Designing an antibody against a PC4 domain protein

The target is a transcriptional coactivator p15 (PC4) C-terminal domain-containing protein from a marine sediment metagenome.

Target sequence: MEKEKTIDSFDVSDQFRLKLHTGQFRNEERIDLRLYVIKPEGELDIPTKKGINIHSEHLDRLIQMTEKLKNI

Starting heavy (HC) and light (LC) variable domains, each numbered sequentially: VH: QVQLQQSGPEVVKPGASVKMSCKASGYTFTDYVMHWVRQKPGQGLDWIGYIYPENGIIDYDEKFKGKATLTSDTSTSTAYMELSSLRSEDTAVYYCARDKSPPYLFGQFGYWGQGTLVTVSS VL: DIVMTQSPDSLAVSLGERVTMNCKSSQSLSIGDEDVYTVAWYQQKPGQSPKLLIYWTDELDSGVPDRFSGSGSGTDFTLTISSVQAEDVAVYYCQQVGPTFTFGGGTKLEIK

The two are predicted to dock like this:
Amino acid sequence: MEKEKTIDSFDVSDQFRLKLHTGQFRNEERIDLRLYVIKPEGELDIPTKKGINIHSEHLDRLIQMTEKLKNI
Amino acid sequence: QVQLQQSGPEVVKPGASVKMSCKASGYTFTDYVMHWVRQKPGQGLDWIGYIYPENGIIDYDEKFKGKATLTSDTSTSTAYMELSSLRSEDTAVYYCARDKSPPYLFGQFGYWGQGTLVTVSS
Amino acid sequence: DIVMTQSPDSLAVSLGERVTMNCKSSQSLSIGDEDVYTVAWYQQKPGQSPKLLIYWTDELDSGVPDRFSGSGSGTDFTLTISSVQAEDVAVYYCQQVGPTFTFGGGTKLEIK
Repeated sequence: MEKEKTIDSFDVSDQFRLKLHTGQFRNEERIDLRLYVIKPEGELDIPTKKGINIHSEHLDRLIQMTEKLKNI
Repeated sequence: QVQLQQSGPEVVKPGASVKMSCKASGYTFTDYVMHWVRQKPGQGLDWIGYIYPENGIIDYDEKFKGKATLTSDTSTSTAYMELSSLRSEDTAVYYCARDKSPPYLFGQFGYWGQGTLVTVSS
Repeated sequence: DIVMTQSPDSLAVSLGERVTMNCKSSQSLSIGDEDVYTVAWYQQKPGQSPKLLIYWTDELDSGVPDRFSGSGSGTDFTLTISSVQAEDVAVYYCQQVGPTFTFGGGTKLEIK
């Protein structure tokens, strides 16, 4: 019910990985973009407080917002 | 609605092993990490380790390596902890605890079982 | 490994008093300016299992009264109860969250 699905991720440094997840929470589809502390293979990466979690209904507006960065 | 029902108390002799259970209901068992915590009489809380049933990833606090063994059975939505070579100082209440929802709150123990008392007496 | 030291070990207060409890980590829970690892706070009433009060250092768990609050960064973290109620008699534990999940020794709150 509340299982997250990793859409994409990449290392931003030797210590941190940015992960994009989507999933259901209380019958709402959510998008989570968050820094994780990288752990060795065989251990779970640790989520940090640094991230955002928004209702998926805002996806188009988020895309439009980030597209504006291409014009700076 | 999330419920963690732990097995009943155990009285054992030094040197024995004990295997306790934590039966989960009200959520998809494989989607969440299960932690185990020890509380000695009159003392605080010690994190033992976790198991992630989805993929079998397990991690232990260093002082419990070789002492505790975590397993799970997805067909019954049950997590298990076995403690070996028990001594009197292992007398404690042992809790299972699940991470808070959603999974990006891993490490926040949002749901706790009622505890299993293990008494090691000679 | 990180050690979490709570103070005081115990305290007794009157109903309605403001209470602050401290939790100090042996190493900084920040990396640079980032509060990477956080502190959780648990309440354990006599004869009961622990209950999550605060996660991510300062976020109240669902159903927790707003008289509870958490704060802190680096090595110093606090739990505050703005106006103590009779049902707040408990032991309070802090816990560092990442790289391990170490608990503090607890602070016992009593009503005098």

Every structure here, and every rise, fall or tie in binding, is a computed estimate rather than a measurement.

The first design is HC Y50R/S101L/F106L with LC V36I. HC Y50 hydrogen-bonds to the backbone of target L44, S101 grazes target F25, and F106 rests on target L44, I46 and P47. LC V36 meets target F16 and T48. Computed binding goes down, and the starting design stays. The complex cannot be modelled reliably, though losing two aromatic rings around target L44 is a plausible cause.

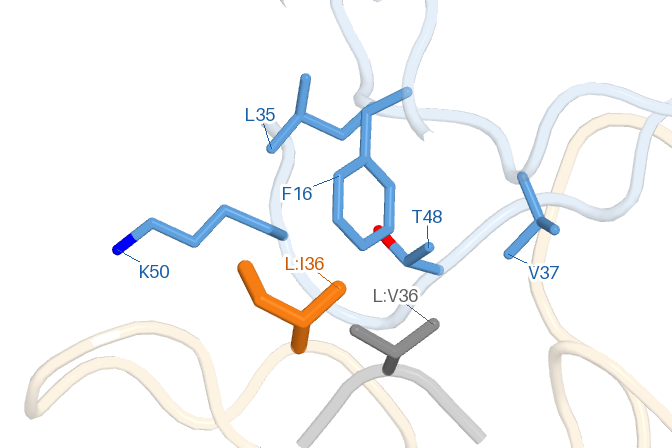
LC V36I near target F16 and T48, with the old side chain gray, the new one orange and target residues blue. The close-ups each come from a single predicted structure, whose polar contacts are dashed; a bond that most other predictions lack is treated as absent in the text.

Next comes HC D59E with LC Y37W. HC D59 sits near the like-charged target E43, and LC Y37 lies against target V37. Computed binding goes up, making this the best design so far. The tryptophan keeps the V37 contact, while the glutamate, one carbon longer than aspartate, reaches a salt bridge with target K39. That may offset the repulsion from E43.

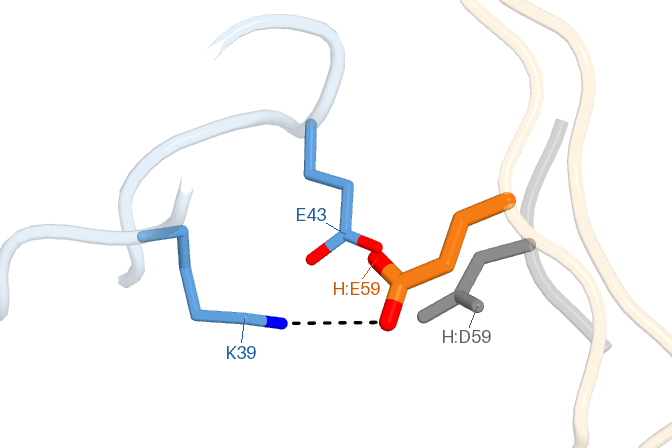
HC D59E beside target K39 and E43.

In HC L105F with LC I31V, the leucine initially brushes target P47 and the isoleucine touches target F16. Computed binding goes down, so both are dropped. The replacements keep those contacts, but LC L29 loses target F16, LC W56 loses target R34 and HC D31 loses target K3, suggesting a looser fit overall.

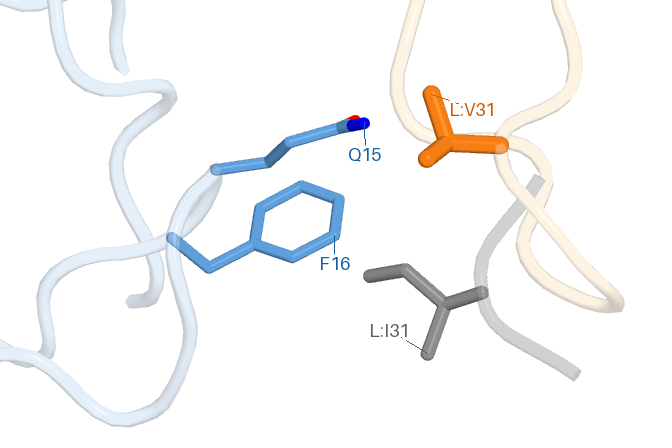
LC I31V near target Q15 and F16, with the old binder laid onto the new pose.

HC E59D/S101G/F106I with LC P99Y alters the bridge to target K39, a serine without steady contact, the ring on target L44, I46 and P47, and a proline whose backbone bonds to K39. The set lowers computed binding and is discarded. LC Y99 adds contact with target V37, but the salt bridge is gone and HC I106 misses L44, losses that probably outweigh it.

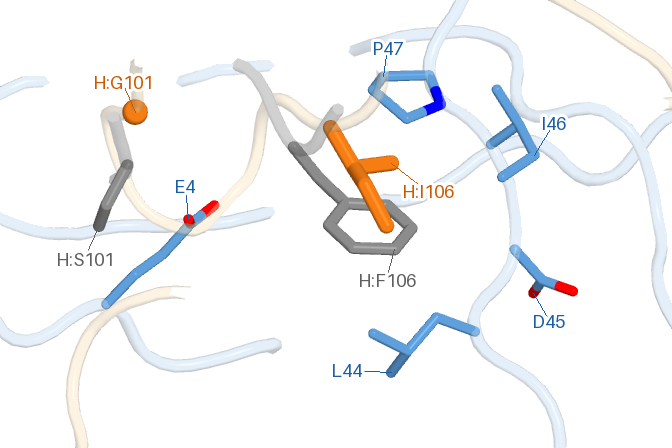
HC F106I/S101G with target E4, L44, I46 and P47.

HC Y50F/I57N with LC Y55F/V97D changes two HC residues on target L44, a framework tyrosine with no steady contact, and a valine grazing target I46. Computed binding goes down sharply, and none is kept. No dependable pose emerges. Phenylalanine lacks the hydroxyl that bonds to the L44 backbone, though polar replacements beside greasy target residues could also be responsible.

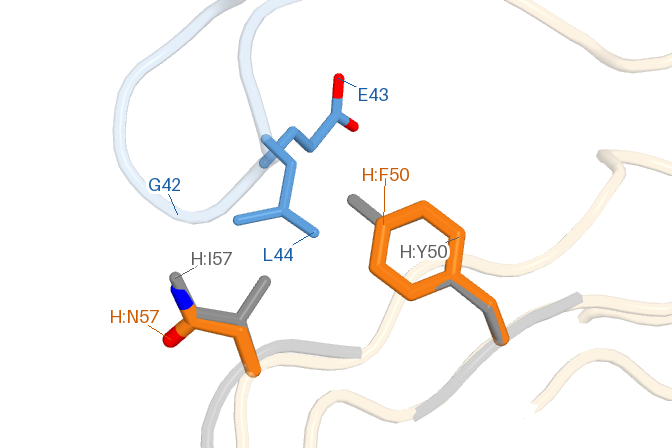
HC I57N/Y50F near target E43 and L44, with the variant laid onto the earlier pose.

HC D31M/F106G replaces an aspartate against target K3 and the ring covering target L44, I46 and P47. The pair sends computed binding far down and is set aside. The pose is uncertain, but glycine would leave that hydrophobic patch bare.

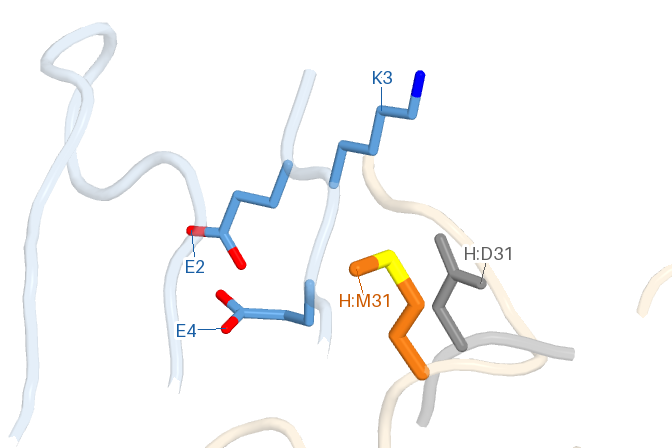
HC D31M beside target E2, K3 and E4.

HC E59D/L105A/F106L shortens the K39 bridge partner, the leucine skimming target P47 and that same ring. Down goes computed binding, leaving the best design so far unchanged. The bridge breaks again, and HC L106 holds target L44 but loses I46 and P47. Isoleucine did the reverse, so spanning all three seems to take phenylalanine's breadth.

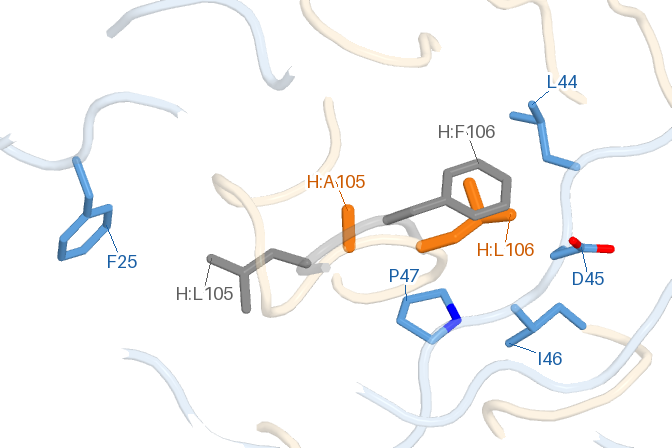
HC F106L/L105A with target L44, I46 and P47.

Now take HC Y52V/S101D/Y104Q with LC P99Y. HC Y52 touches target L44, S101 has no steady partner, and Y104 lies on target D32 and R34 while hydrogen-bonding to N53. LC P99 bonds to target K39 through its backbone. Computed binding goes up, and all four carry forward. HC V52 keeps L44, D101 grazes target F25, and Q104 retains only R34. LC Y99 keeps the backbone bond and adds packing on target V37 and K39. That extra surface may help, although no mutation is tested alone.

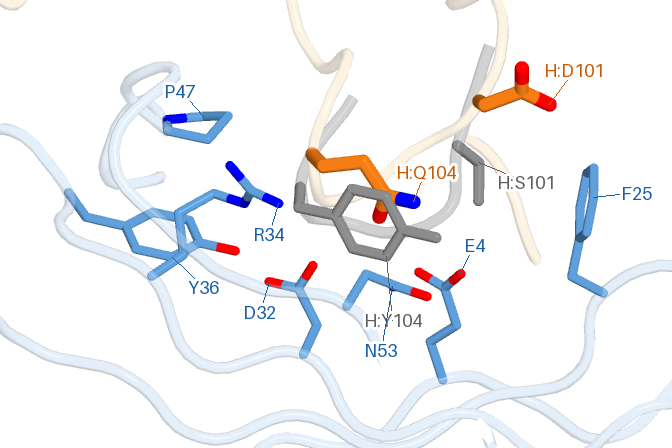
HC Y104Q/S101D among target F25, D32, R34 and N53.

HC Y50W with LC E34W swaps the tyrosine bonded to target L44 and a glutamate paired with target K50. There is a steep drop in computed binding, and neither stays. With no trustworthy pose, one can only infer that the lost hydroxyl, lost charge or added bulk is costly.

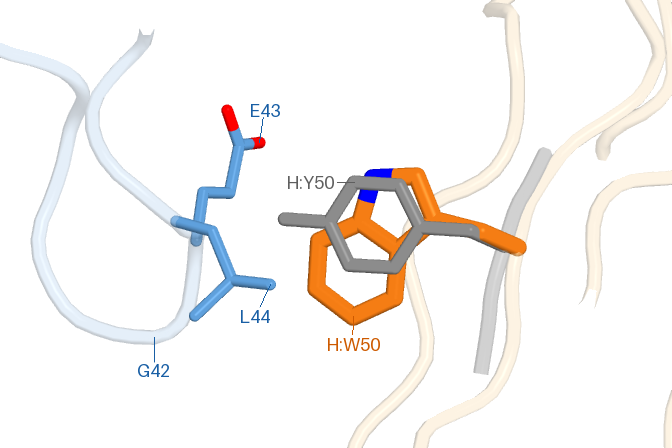
HC Y50W beside target G42, E43 and L44.

HC F106I with LC I31L/E34V/Y99R revisits the ring on the L44 patch, along with LC contacts to target F16 and L35, to K50, and to V37 and K39, respectively. Computed binding goes down, so the set is dropped. LC L31 adds target V12, but V34 cannot form a salt bridge, R99 keeps only the backbone bond, and HC I106 again misses L44. Any of these losses could matter.

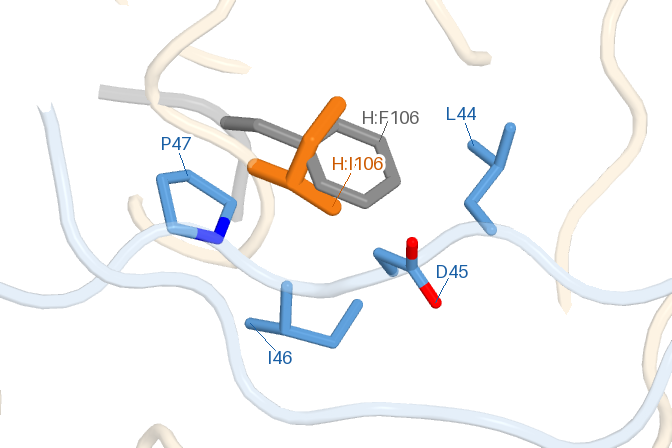
HC F106I against target L44, I46 and P47.

HC Y50G/P102K replaces the tyrosine on target L44 and a proline just brushing target E4. Computed binding goes down a long way, and both are abandoned. No clear pose is found. Glycine removes both ring and hydroxyl, and losing proline may loosen CDR-H3.

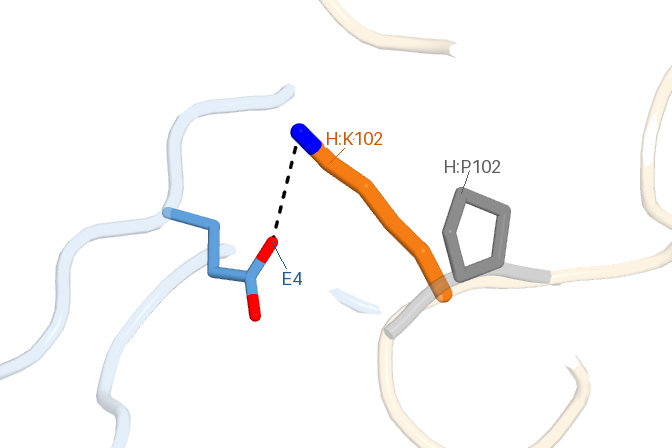
HC P102K near target E4.

HC K100A/Q108H with LC I31L changes two CDR-H3 residues lacking steady target contacts and the isoleucine on target F16 and L35. Computed binding goes up, giving a new best design so far. The HC positions still make no steady contact, and LC L31 holds only L35, so the contacts do not explain the gain.

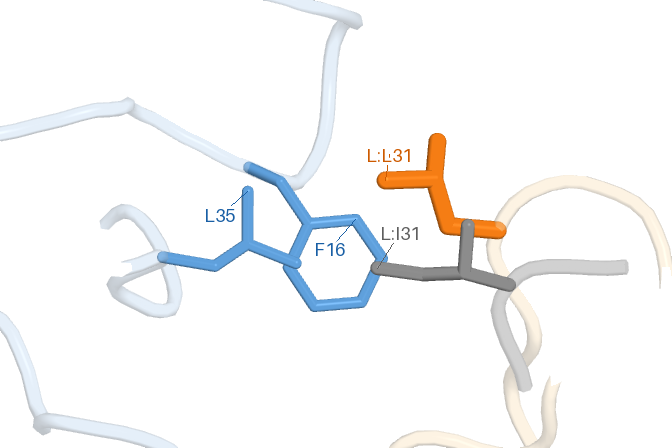
LC I31L beside target F16 and L35.

HC P103E with LC G98I replaces a proline on target E4 and F25 and a glycine grazing target V37 and I46. The result is a large fall in computed binding, and neither is retained. The pose shifts, HC E103 meets target K3 instead, and HC E59 loses its salt bridge. Repulsion from E4 or crowding at the former glycine could be behind the move.

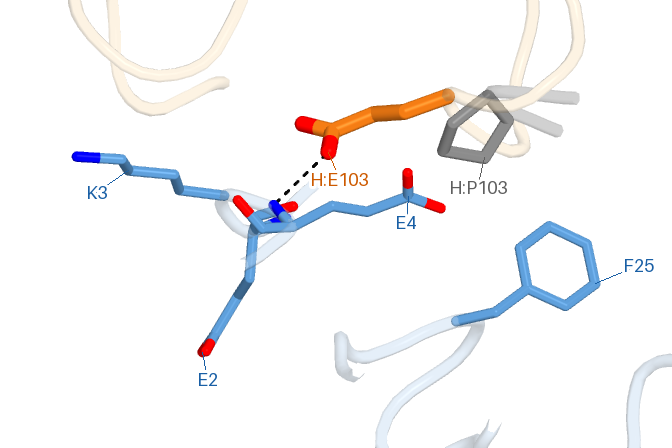
HC P103E among target K3, E4 and F25.

LC S30N/D61E involves a serine skimming target F16 and an aspartate with no steady partner. Computed binding stays about level, and the pair is not adopted. LC N30 only grazes target Q15 and F16, and E61 finds no partner, as might be expected at the rim.

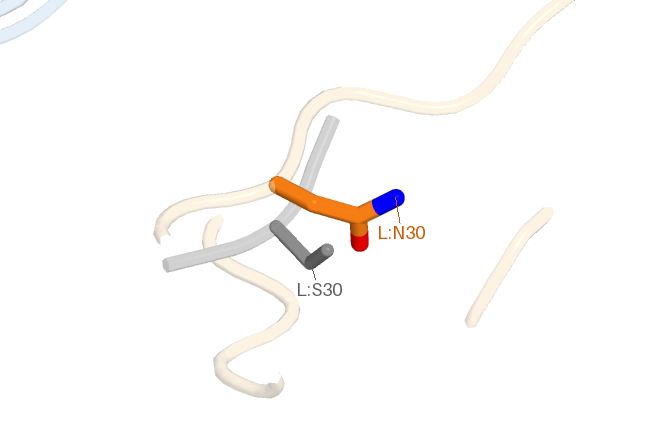
LC S30N, with no target residue close enough to draw.

HC V52Y/E59D restores two starting residues, at positions touching target L44 and bridging to target K39. With these, computed binding goes down, so the reversions are dropped. The tyrosine still meets L44, while the aspartate loses K39 and remains near target E43. This supports the idea that glutamate's reach matters.

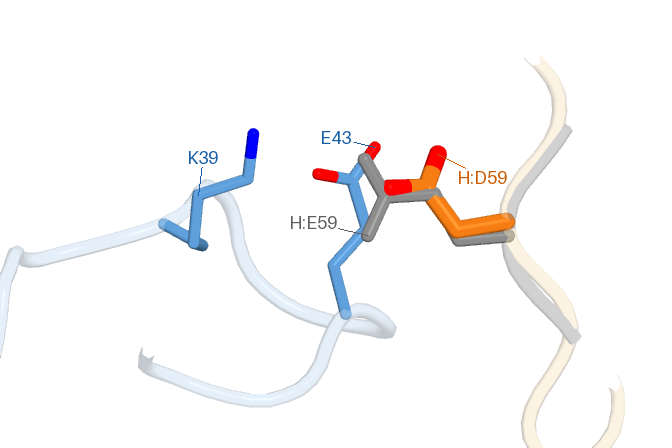
HC E59D beside target K39 and E43.

LC T38G/V97L changes a threonine against target K49 and the valine brushing target I46. Computed binding goes down, and both are left behind. LC L97 still only brushes I46, G38 loses K49, and LC D58 loses its salt bridge to that lysine. The threonine may help hold K49 in place.

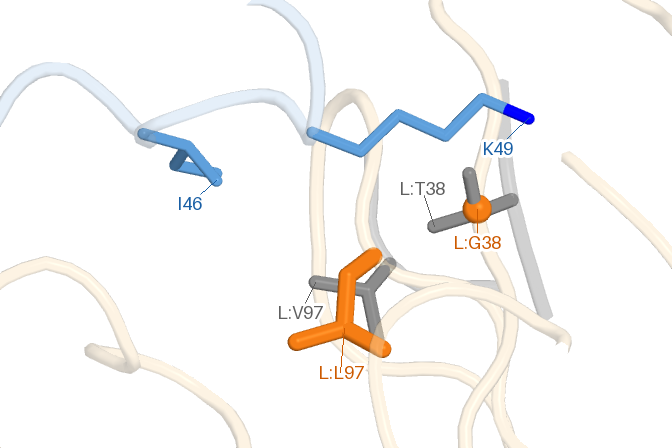
LC T38G/V97L near target I46 and K49.

HC V52L with LC W37A replaces a valine on target L44 and a tryptophan that no longer has a steady contact. Computed binding goes up, and both are kept. Neither new residue steadily touches the target. Removing unused bulk may let neighbours settle, since LC L31 now meets target V12, F16 and L35, but that is conjecture.

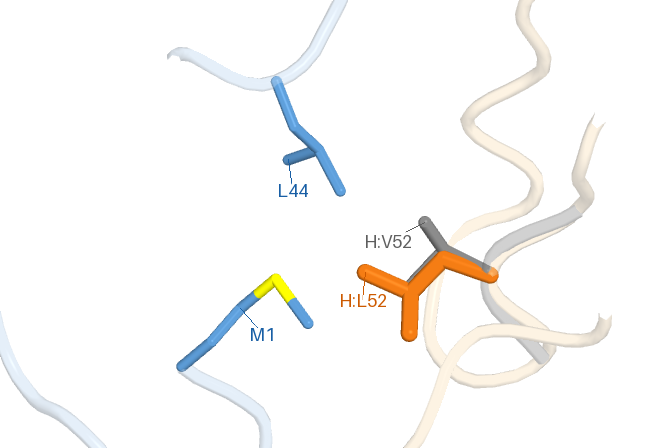
HC V52L near target M1 and L44.

This last design is the best overall, with a confidently modelled interface and computed binding far above the start. It carries HC Y52L/D59E/K100A/S101D/Y104Q/Q108H and LC I31L/Y37A/P99Y.

Final sequences: VH: QVQLQQSGPEVVKPGASVKMSCKASGYTFTDYVMHWVRQKPGQGLDWIGYILPENGIIEYDEKFKGKATLTSDTSTSTAYMELSSLRSEDTAVYYCARDADPPQLFGHFGYWGQGTLVTVSS VL: DIVMTQSPDSLAVSLGERVTMNCKSSQSLSLGDEDVATVAWYQQKPGQSPKLLIYWTDELDSGVPDRFSGSGSGTDFTLTISSVQAEDVAVYYCQQVGYTFTFGGGTKLEIK

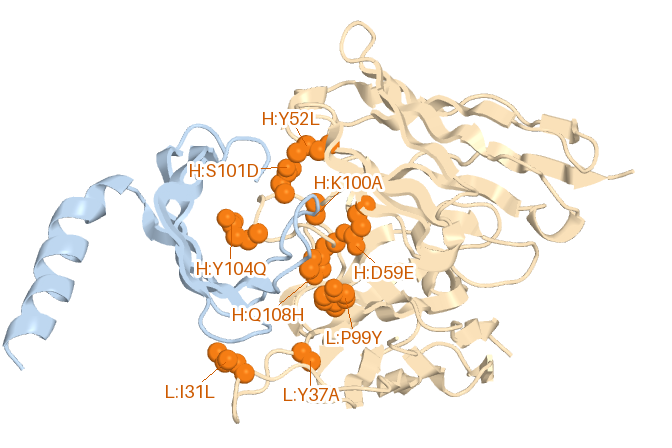
The final complex, with the target pale blue, the binder pale orange and the changed side chains as orange spheres.

The predictions favor aromatic cover for the target's L44 to P47 loop: tyrosine at HC 50 for the backbone hydrogen bond, and phenylalanine at HC 106 to span L44, I46 and P47. Every design replacing either lost computed binding, though always alongside other mutations. Aliphatic residues at LC 29, 31 and 36 suit the patch around target F16 and L35.

The predictions also favor acids that reach the target's lysines: HC E59 for K39, LC E34 for K50, and LC D58 for K49, with LC T38 and W56 alongside. LC Y99 adds packing on K39, and HC Q104 ends up hydrogen-bonded to target E4 and D32. They argue against shortening HC E59, trimming the two aromatic anchors, or pairing an acid at HC 103 with bulk at LC 98. Large rings at HC 52 and LC 37 appear dispensable.